Antibody variants against Metallosphaera sedula phosphoribosyl-ATP pyrophosphatase

The target is phosphoribosyl-ATP pyrophosphatase from Metallosphaera sedula: MTDVLEELSGIIAQRLREMPEGSYTASLAKKGKGYVARKVGEEAVEVVVASLSEGRERVVSETADLIYHLLVLLAMEGISLDEVRDELRRRMK

The starting antibody Fv has a heavy chain (HC) and a light chain (LC), each numbered sequentially: VH: EVQLVESGGGLVQPGGSLRLSCAASGFTFTWYYMNWVRQAPGKGLEWVGQIESKFNGYTTHYAESVKGRFTISRDDSKNSLYLQMNSLKTEDTAVYYCARDGHQFDEIFVYWGQGTTVTVSS VL: DIVMTQTPLSLSVTPGQPASISCKSSQSLAHKFHGNALNWVLQKPGQSPQRLIYEGTKRASGVPDRFSGSGSGTDFTLKISRVEAEDVGVYYCMQLLSPLTFGQGTKLEIK

The two are predicted to dock like this:
Amino acid sequence: MTDVLEELSGIIAQRLREMPEGSYTASLAKKGKGYVARKVGEEAVEVVVASLSEGRERVVSETADLIYHLLVLLAMEGISLDEVRDELRRRMK
Amino acid sequence: EVQLVESGGGLVQPGGSLRLSCAASGFTFTWYYMNWVRQAPGKGLEWVGQIESKFNGYTTHYAESVKGRFTISRDDSKNSLYLQMNSLKTEDTAVYYCARDGHQFDEIFVYWGQGTTVTVSS
Amino acid sequence: DIVMTQTPLSLSVTPGQPASISCKSSQSLAHKFHGNALNWVLQKPGQSPQRLIYEGTKRASGVPDRFSGSGSGTDFTLKISRVEAEDVGVYYCMQLLSPLTFGQGTKLEIK
């Protein structure tokens, strides 16, 4: 079974190709890479705040938001999730 | 473009059964929650039930008025949504719509089918 | 369940005049990424619901610019700047947070 991050990456790639009406991913692409990079920073800060002052459910929620925006940024750079996995695997040796 | 086409409606007697289908196209069906919504003659819209996506385990939810009598299923390989209706009552008479839910990370924009008419009458 | 309260339930408008429909939800419909999880739909006589407004404020493709949505959180408004004969039907607000719930509808008629 494909893991959820692989499936989400597939959704994101399709949205970036097709740019359908009402798509949040497509709207991020229209706003540009700089905007998406800023969103990544914002969501990372929200994970920190959740960890320090909100609780487990909020940490999980904000981490999911961060991961999503990271995947969008990677897709806009033409970088696959597997490239990131391979780098992490290399560092684990 | 997103298209949803319902079929299988008709006339059935109280206590009978009927199976509705919805053929989906123009989107990746497996990613979306799907809904059945009905409208009795001269009445407003009423949610019937929902089936979650593959990634949420295909969990089903039902309005109290149909729970235990109706079963929602889907076949992602056929891009199809189904509604099995058993123990039908006259108050189940309605136009039944297939409705695609939003994808929470991506869109919150409902698409509607054309509807199929179910009449439960003796 | 999120309760959607729609007012008025019936509206009779002289052609060319504005119309306004209110929708209130029992809890916030704010969505982190999409503004608000609220659609407006129009059901013309004998037809299926058709999309008008999404995210509370954005017009769907092909919808005339005389239709506009406003509001946020729990309070939303659909406005028609100049009502035309083709606008006759029942207008519903609906929320998408889960499960789908609908206002009772506002029947718009031309007087």
């Amino acid at each position: 079974m494909t893991d959820v991050l692989e499936e989400l990456s597939g959704i994101i790639a399709q949205r970036l190709r097709e740019m359908p009406e009402g798509s949040y991913t497509a709207s991020l692409a229209k706003k540009g890479k700089g905007y998406v990079a800023r969103k990544v920073g914002e969501e990372a800060v929200e994970v920190v705040v959740a960890s320090l002052s909100e609780g487990r459910e909020r940490v999980v929620s904000e981490t999911a938001d961060l991961i999503y925006h990271l995947l969008v940024l990677l897709a806009m750079e033409g970088i696959s999730l597997d490239e990131v996995r391979d780098e992490l695997r290399r560092r684990m040796k | 473009e997103v298209q949803l086409v319902e079929s299988g409606g008709g006339l059935v007697q109280p206590g009978g059964s009927l199976r509705l289908s919805c053929a989906a196209s123009g989107f990746t069906f497996t990613w979306y929650y799907m809904n059945w919504v009905r409208q009795a003659p001269g009445k407003g819209l009423e949610w019937v039930g929902q089936i979650e996506s593959k990634f949420n385990g295909y969990t089903t939810h039902y309005a109290e008025s149909v729970k235990g009598r109706f079963t929602i299923s889907r076949d992602d390989s056929k891009n199809s949504l189904y509604l099995q209706m058993n123990s039908l009552k006259t108050e189940d008479t309605a136009v039944y719509y297939c409705a695609r839910d939003g994808h929470q990370f991506d869109e919150i924009f409902v698409y509607w089918g054309q509807g199929t008419t179910v009449t439960v009458s003796s | 369940d999120i309760v959607m309260t729609q007012t008025p339930l019936s509206l009779s408008v002289t052609p060319g005049q504005p119309a306004s429909i209110s929708c209130k939800s029992s809890q916030s419909l704010a969505h982190k990424f999409h503004g608000n999880a609220l659609n407006w739909v129009l059901q013309k006589p004998g037809q299926s619901p058709q999309r008008l407004i999404y995210e509370g404020t954005k017009r769907a493709s092909g919808v005339p610019d005389r239709f506009s949505g406003s509001g946020s959180g729990t309070d939303f408004t659909l406005k028609i700047s100049r009502v035309e004969a083709e606008d006759v039907g029942v207008y519903y607000c609906m929320q998408l947070l889960s499960p789908l719930t609908f206002g009772q509808g506002t029947k718009l008629e031309i007087k």

All structures and binding effects described here come from computation, not measurement.

What does HC Phe55→Val do to a CDR-H2 position that rests against target Glu7? The mutant is predicted to bind better than the start and becomes the reference, the best design so far, on which further swaps are made and judged. Valine keeps the Glu7 contact, suggesting that a compact nonpolar group fits here more easily than a ring.

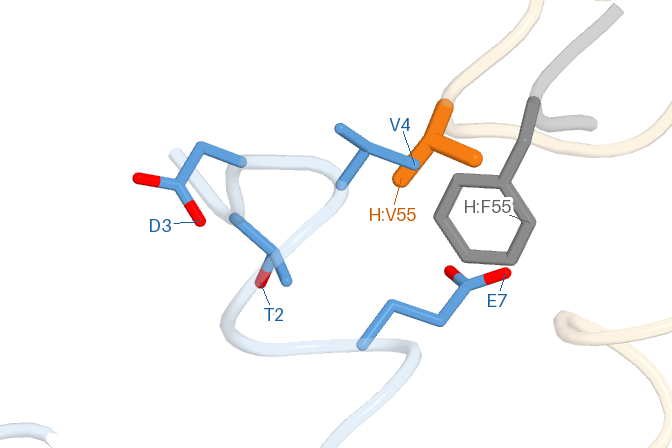
HC Phe55→Val, with the old side chain gray, the new one orange, and target Thr2, Asp3, Val4 and Glu7 blue. In every panel, a dashed line is a polar contact in that particular model; some don't hold up in repeat predictions, and the text doesn't count them.

How does HC Phe105→Met fare, replacing a CDR-H3 ring that lies against target Leu8 and Tyr68? It ranks far worse, and phenylalanine stays. The mutant cannot be placed reliably on the target, so its contacts are unknown. A flexible methionine may be a poor substitute for a flat, rigid surface.

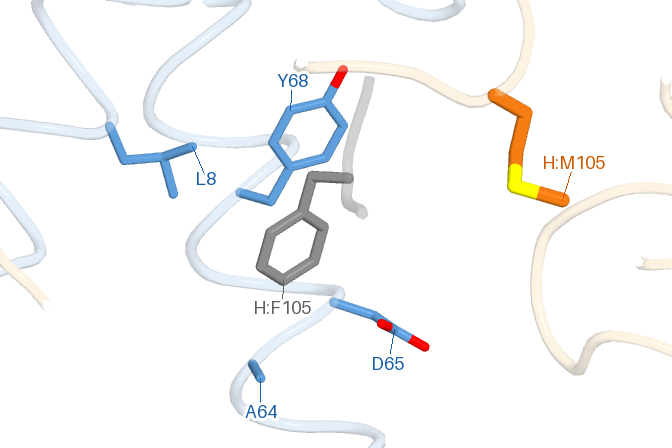
HC Phe105→Met, overlaid on the reference pose beside target Leu8, Asp65 and Tyr68.

What comes of HC Ile108→Leu/Phe109→Ile in CDR-H3, where the first residue has no lasting target contact and the second meets target Glu21 and Gly22? The modelled interface improves, and both swaps are kept. HC Leu108 also lacks steady contact and HC Ile109 only grazes the same pair, but HC Val55 now reaches target Val4 and HC Phe105 reaches target Ile11. The antibody may settle more snugly, though neither swap can be credited alone.

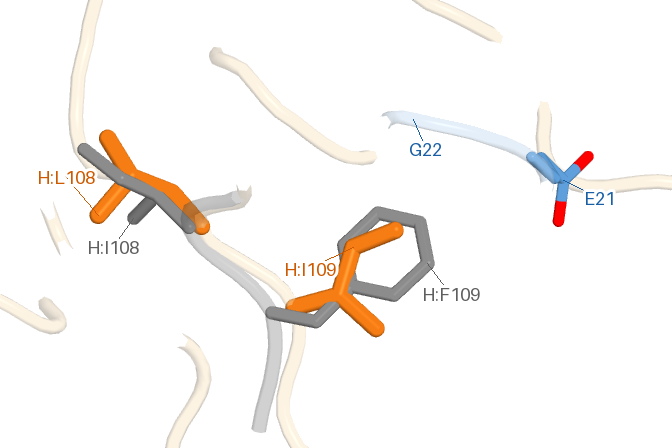
HC Ile108→Leu/Phe109→Ile with target Glu21 and Gly22.

What happens with LC Tyr54→Met, at a framework residue touching target Glu21 and Gly22? Predicted binding is essentially unchanged, and the reference keeps tyrosine. Methionine touches only Glu21, so the ring's contact with Gly22 seems to add little.

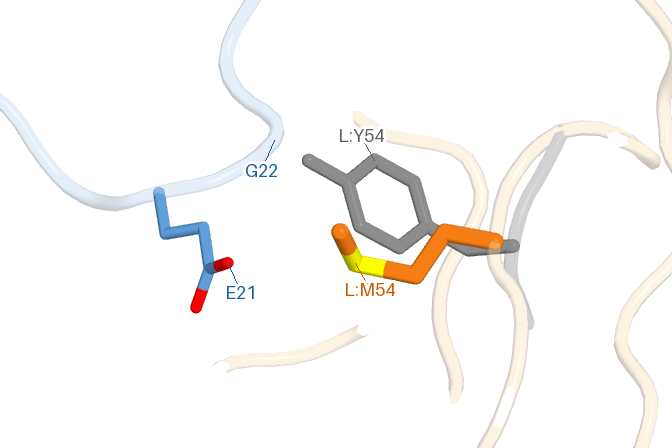
LC Tyr54→Met beside target Glu21 and Gly22.

How about HC Trp31→Tyr in CDR-H1, where tryptophan covers target Glu7, Gly10, Ile11 and Gln14? This mutant is predicted to bind more weakly and is set aside. Tyrosine loses Gln14, and HC Arg100 now sits near the similarly charged target Arg15. The smaller ring probably covers this helix less well, and repulsion may add to the cost.

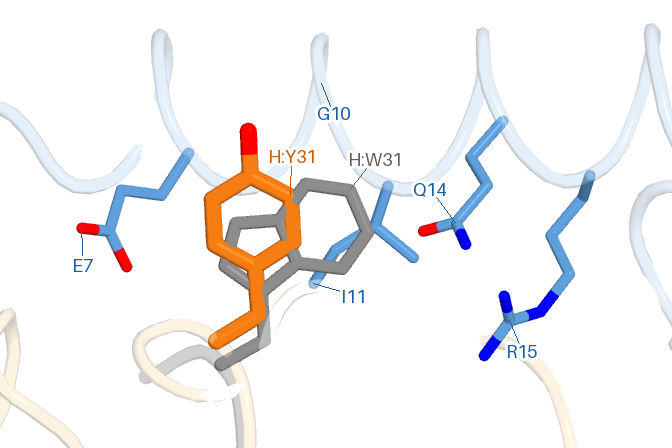
HC Trp31→Tyr with target Glu7, Gly10, Ile11, Gln14 and Arg15.

What follows from HC His103→Pro in CDR-H3, where histidine touches target Ile11 and hydrogen-bonds to target Arg15? Predicted binding is improved, and proline joins the reference. It only brushes those two residues, while HC Trp31 trades its packing against target Glu7 for a hydrogen bond. The local contacts do not explain the gain; proline may steady a useful loop shape.

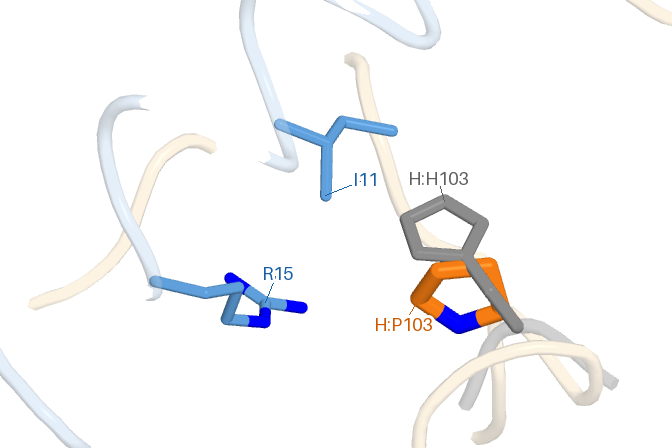
HC His103→Pro near target Ile11 and Arg15.

What is the effect of HC Glu107→Gln, at a CDR-H3 residue that forms a salt bridge with target Arg15? The mutant is predicted to bind far worse, so glutamate remains. Glutamine still hydrogen-bonds to Arg15 and is similar in size, which points to the negative charge as the important feature.

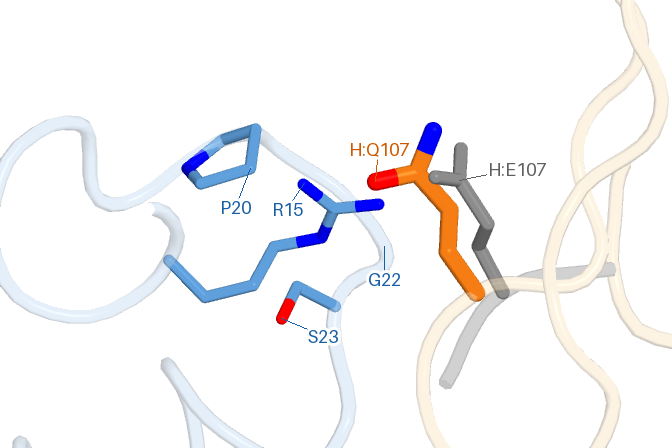
HC Glu107→Gln with target Arg15, Pro20, Gly22 and Ser23.

How does HC Val55→Asn/Asp106→Phe compare? The valine touches target Val4 and Glu7, while the CDR-H3 aspartate forms a salt bridge with target Arg15 and hydrogen bonds with target Ser23, Tyr24 and Thr25. The modelled interface deteriorates sharply, and neither swap is kept. HC Asn55 retains only Val4, HC Phe106 merely leans on target Ile11, and HC Phe105 loses target Leu8 and Ile11. Loss of the aspartate's polar network is a likely cause, but the two effects cannot be separated.

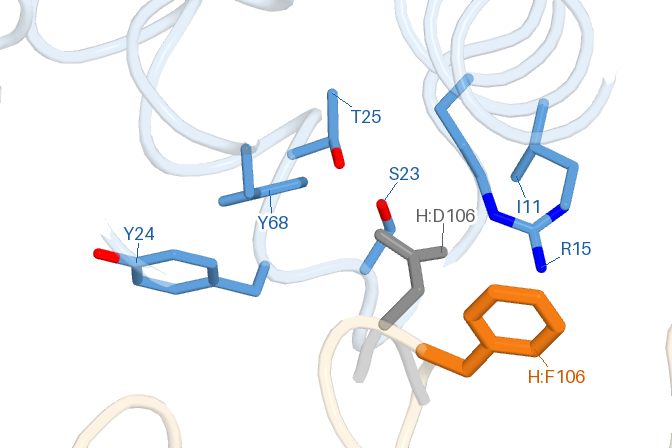
HC Asp106→Phe among target Ile11, Arg15, Ser23, Tyr24, Thr25 and Tyr68.

What about HC Glu107→Asp, which shortens the acid paired with target Arg15? It ranks worse, and the reference stands. The salt bridge survives, so the contacts alone do not explain the drop. Glutamate's extra carbon may let it reach the arginine with less strain.

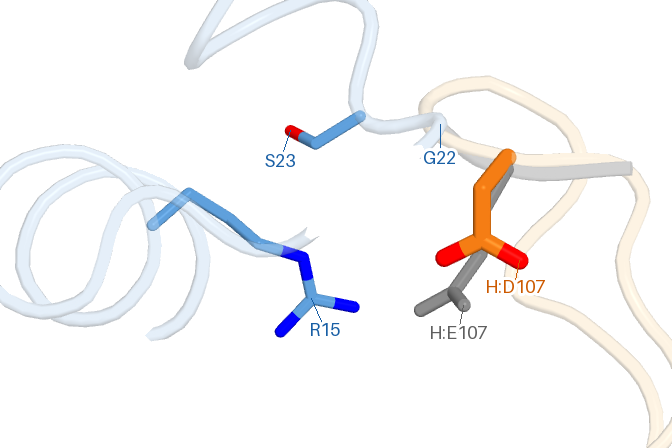
HC Glu107→Asp beside target Arg15, Gly22 and Ser23.

Where does HC Pro103→Gln rank, given that proline lightly brushes target Ile11 and Arg15? It ranks worse, so proline stays. Glutamine hydrogen-bonds to Arg15 as histidine did, and among other shifts HC Trp31 loses its hydrogen bond to target Glu7. Both polar residues trail proline, suggesting that loop shape matters more here than a direct bond.

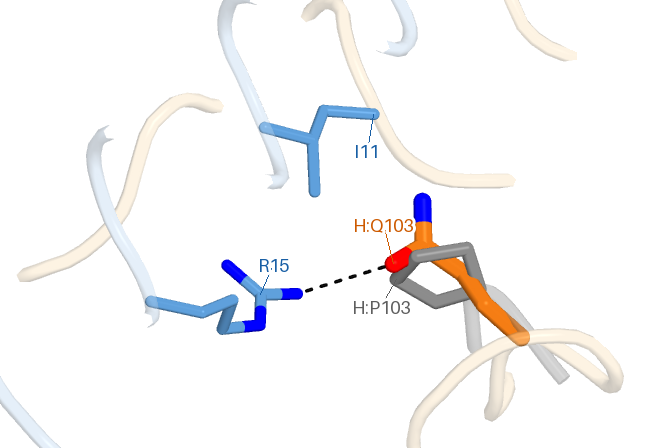
HC Pro103→Gln near target Ile11 and Arg15.

What does HC Asp106→Leu/Ile109→His do, when the aspartate links target Arg15 with target Ser23, Tyr24 and Thr25, and the isoleucine grazes target Glu21 and Gly22? Predicted binding is greatly reduced, and both swaps are dropped. Leucine keeps a backbone hydrogen bond to Tyr24 and touches target Ile11 and Tyr68, while histidine bonds to the Glu21 backbone. These contacts apparently cannot replace the carboxylate's, although histidine may share the blame.

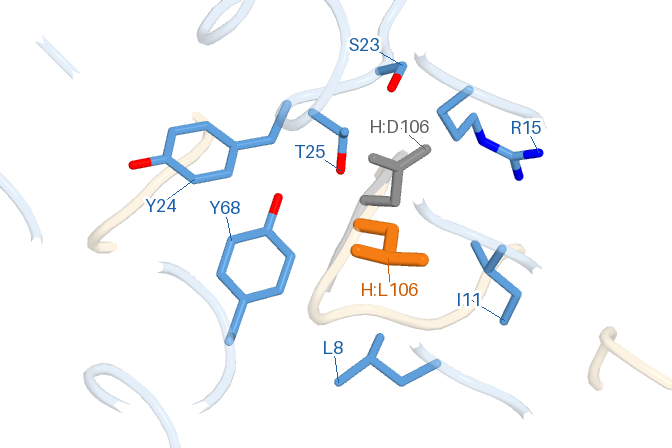
HC Asp106→Leu among target Ile11, Arg15, Ser23, Tyr24, Thr25 and Tyr68.

How does HC Thr30→Ser affect a CDR-H1 position with no persistent target contact? The mutant ranks about the same, and threonine is retained. Serine makes no steady contact either, so the missing methyl group probably matters little.

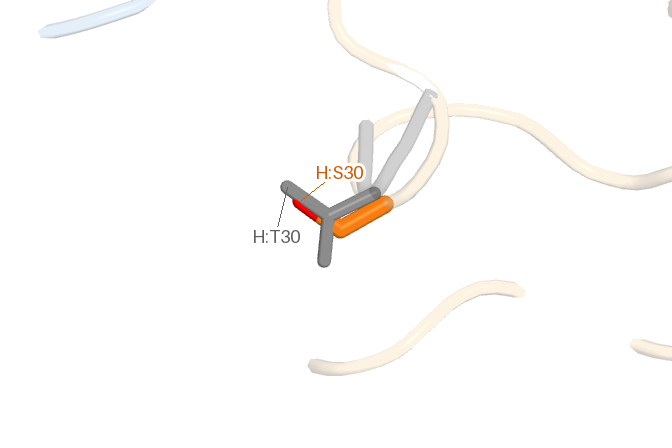
HC Thr30→Ser, with no target residue close enough to show.

What results from HC Asp101→Glu/LC Phe33→Arg, where the aspartate has no steady target contact and the CDR-L1 ring lies against target Tyr24, Asp65 and His69? Predicted binding is about level, and neither swap is adopted. HC Glu101 gains no lasting contact, while LC Arg33 keeps Tyr24, loses His69 and forms a salt bridge with Asp65. The charge pair may offset lost packing, though neither swap is tested alone.

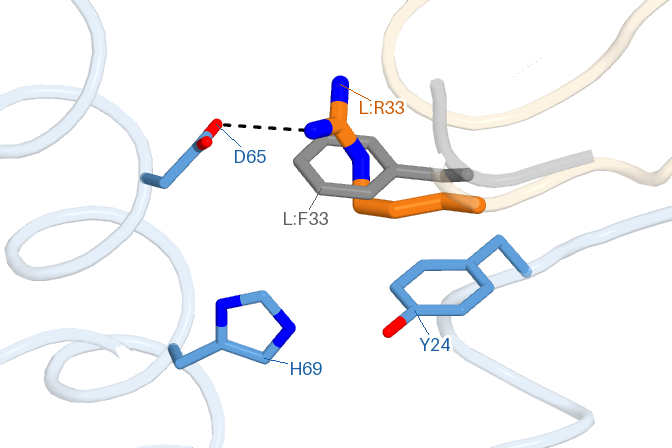
LC Phe33→Arg with target Tyr24, Asp65 and His69.

How does HC Trp31→Tyr/Phe105→Ile fare? The tryptophan hydrogen-bonds to target Glu7 and covers target Gly10, Ile11 and Gln14, while the phenylalanine meets target Leu8, Ile11 and Tyr68. The mutant is predicted to bind much more weakly and is discarded. Tyrosine loses Gly10 and the hydrogen bond, and isoleucine loses Ile11. Shrinking both side chains probably costs more than is recovered by new contacts, such as a hydrogen bond from HC Thr28 to target Gln14.

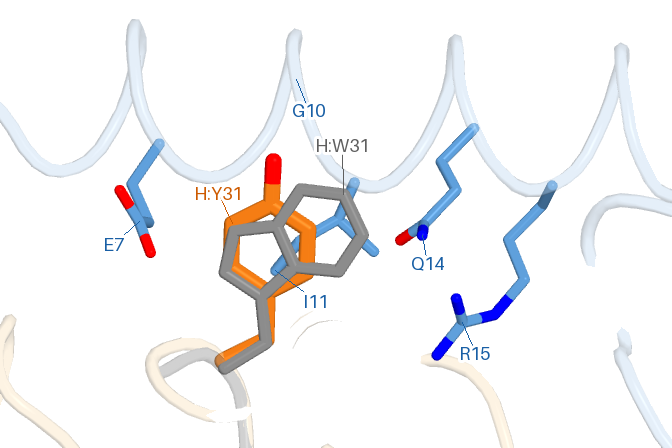
HC Trp31→Tyr beside target Glu7, Gly10, Ile11, Gln14 and Arg15.

What if LC Phe33→Ile replaces the ring touching target Tyr24, Asp65 and His69? The modelled interface deteriorates, so phenylalanine stays. Isoleucine reaches only Tyr24. Unlike arginine, it offers Asp65 no salt bridge in return for the lost packing, which suggests that being nonpolar is not enough here.

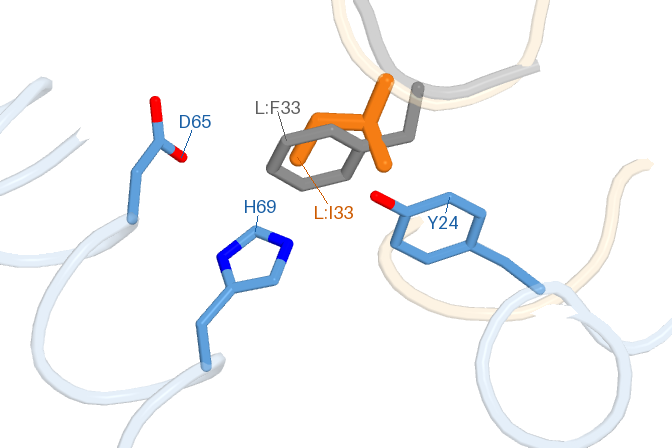
LC Phe33→Ile with target Tyr24, Asp65 and His69.

What happens with HC Val55→Ser, where valine sits against target Val4 and Glu7? The mutant is predicted to bind worse, and valine is kept. Serine hydrogen-bonds to Glu7 but loses Val4, and HC Trp31 gives up its own bond to Glu7. A small nonpolar contact seems worth more here than the new polar one.

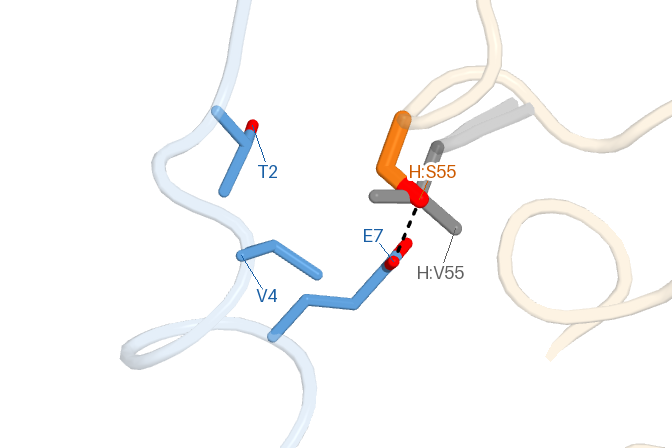
HC Val55→Ser near target Thr2, Val4 and Glu7.

What comes of HC Glu107→Arg/LC Ser61→Asp, when the glutamate pairs with target Arg15 and the CDR-L2 serine makes a backbone hydrogen bond with target Glu21? The mutant ranks far worse and is not carried forward. HC Arg107 finds no steady partner on the target, and HC Tyr32 loses its hydrogen bond to Arg15. LC Asp61 keeps the backbone bond but brings its negative charge against Glu21. Both the lost salt bridge and the new repulsion could contribute.

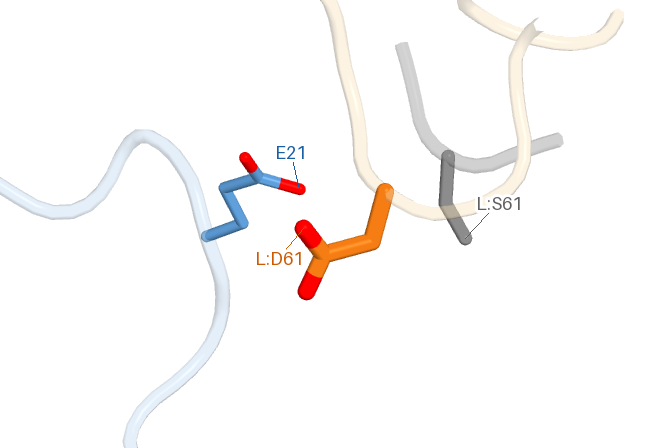
LC Ser61→Asp beside target Glu21.

How about HC Trp31→Asn, replacing the ring that hydrogen-bonds to target Glu7 and spans target Gly10, Ile11 and Gln14? Predicted binding is greatly reduced, and tryptophan remains. Asparagine makes only a hydrogen bond to Gln14. It costs more than tyrosine alone did, consistent with a need for broad coverage of this helix.

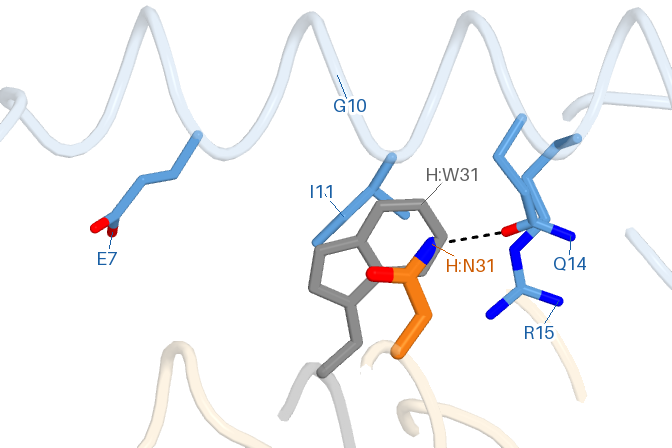
HC Trp31→Asn with target Glu7, Gly10, Ile11, Gln14 and Arg15.

Which design ranks best overall? It carries HC Phe55→Val/His103→Pro/Ile108→Leu/Phe109→Ile with an unchanged LC. It is predicted to bind far better than the start, and its interface is modelled with moderate confidence.

Its sequence is: VH: EVQLVESGGGLVQPGGSLRLSCAASGFTFTWYYMNWVRQAPGKGLEWVGQIESKVNGYTTHYAESVKGRFTISRDDSKNSLYLQMNSLKTEDTAVYYCARDGPQFDELIVYWGQGTTVTVSS VL: DIVMTQTPLSLSVTPGQPASISCKSSQSLAHKFHGNALNWVLQKPGQSPQRLIYEGTKRASGVPDRFSGSGSGTDFTLKISRVEAEDVGVYYCMQLLSPLTFGQGTKLEIK

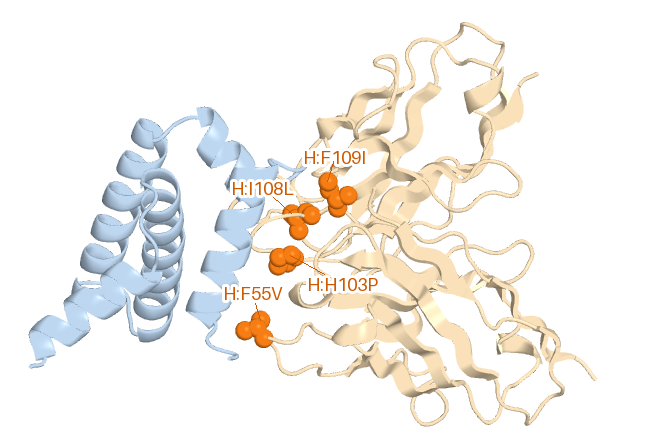
The final complex, with the target pale blue, the binder pale orange and side chains that differ from the start as orange spheres.

What does this target want from a binder? The predictions favor acidic side chains facing target Arg15. At HC 107, both the charge and the length of glutamate appear to matter. HC Asp106 also bonds to target Ser23, Tyr24 and Thr25, though the evidence for keeping it comes from paired swaps.

They also favor broad aromatic surfaces: HC Trp31 along the target helix from Glu7 to Gln14, HC Phe105 against target Leu8, Ile11 and Tyr68, and LC Phe33 against target Tyr24, Asp65 and His69, where arginine may be an alternative. Around these, compact nonpolar valine suits HC 55, proline suits HC 103, and HC Leu108 and Ile109 are favored as a pair.

The predictions argue against shrinking those aromatic residues, removing or reversing the charges facing target Arg15, and possibly placing an acid beside target Glu21. A new hydrogen bond is no assurance of better predicted binding when it comes at the expense of packing, a salt bridge or loop shape.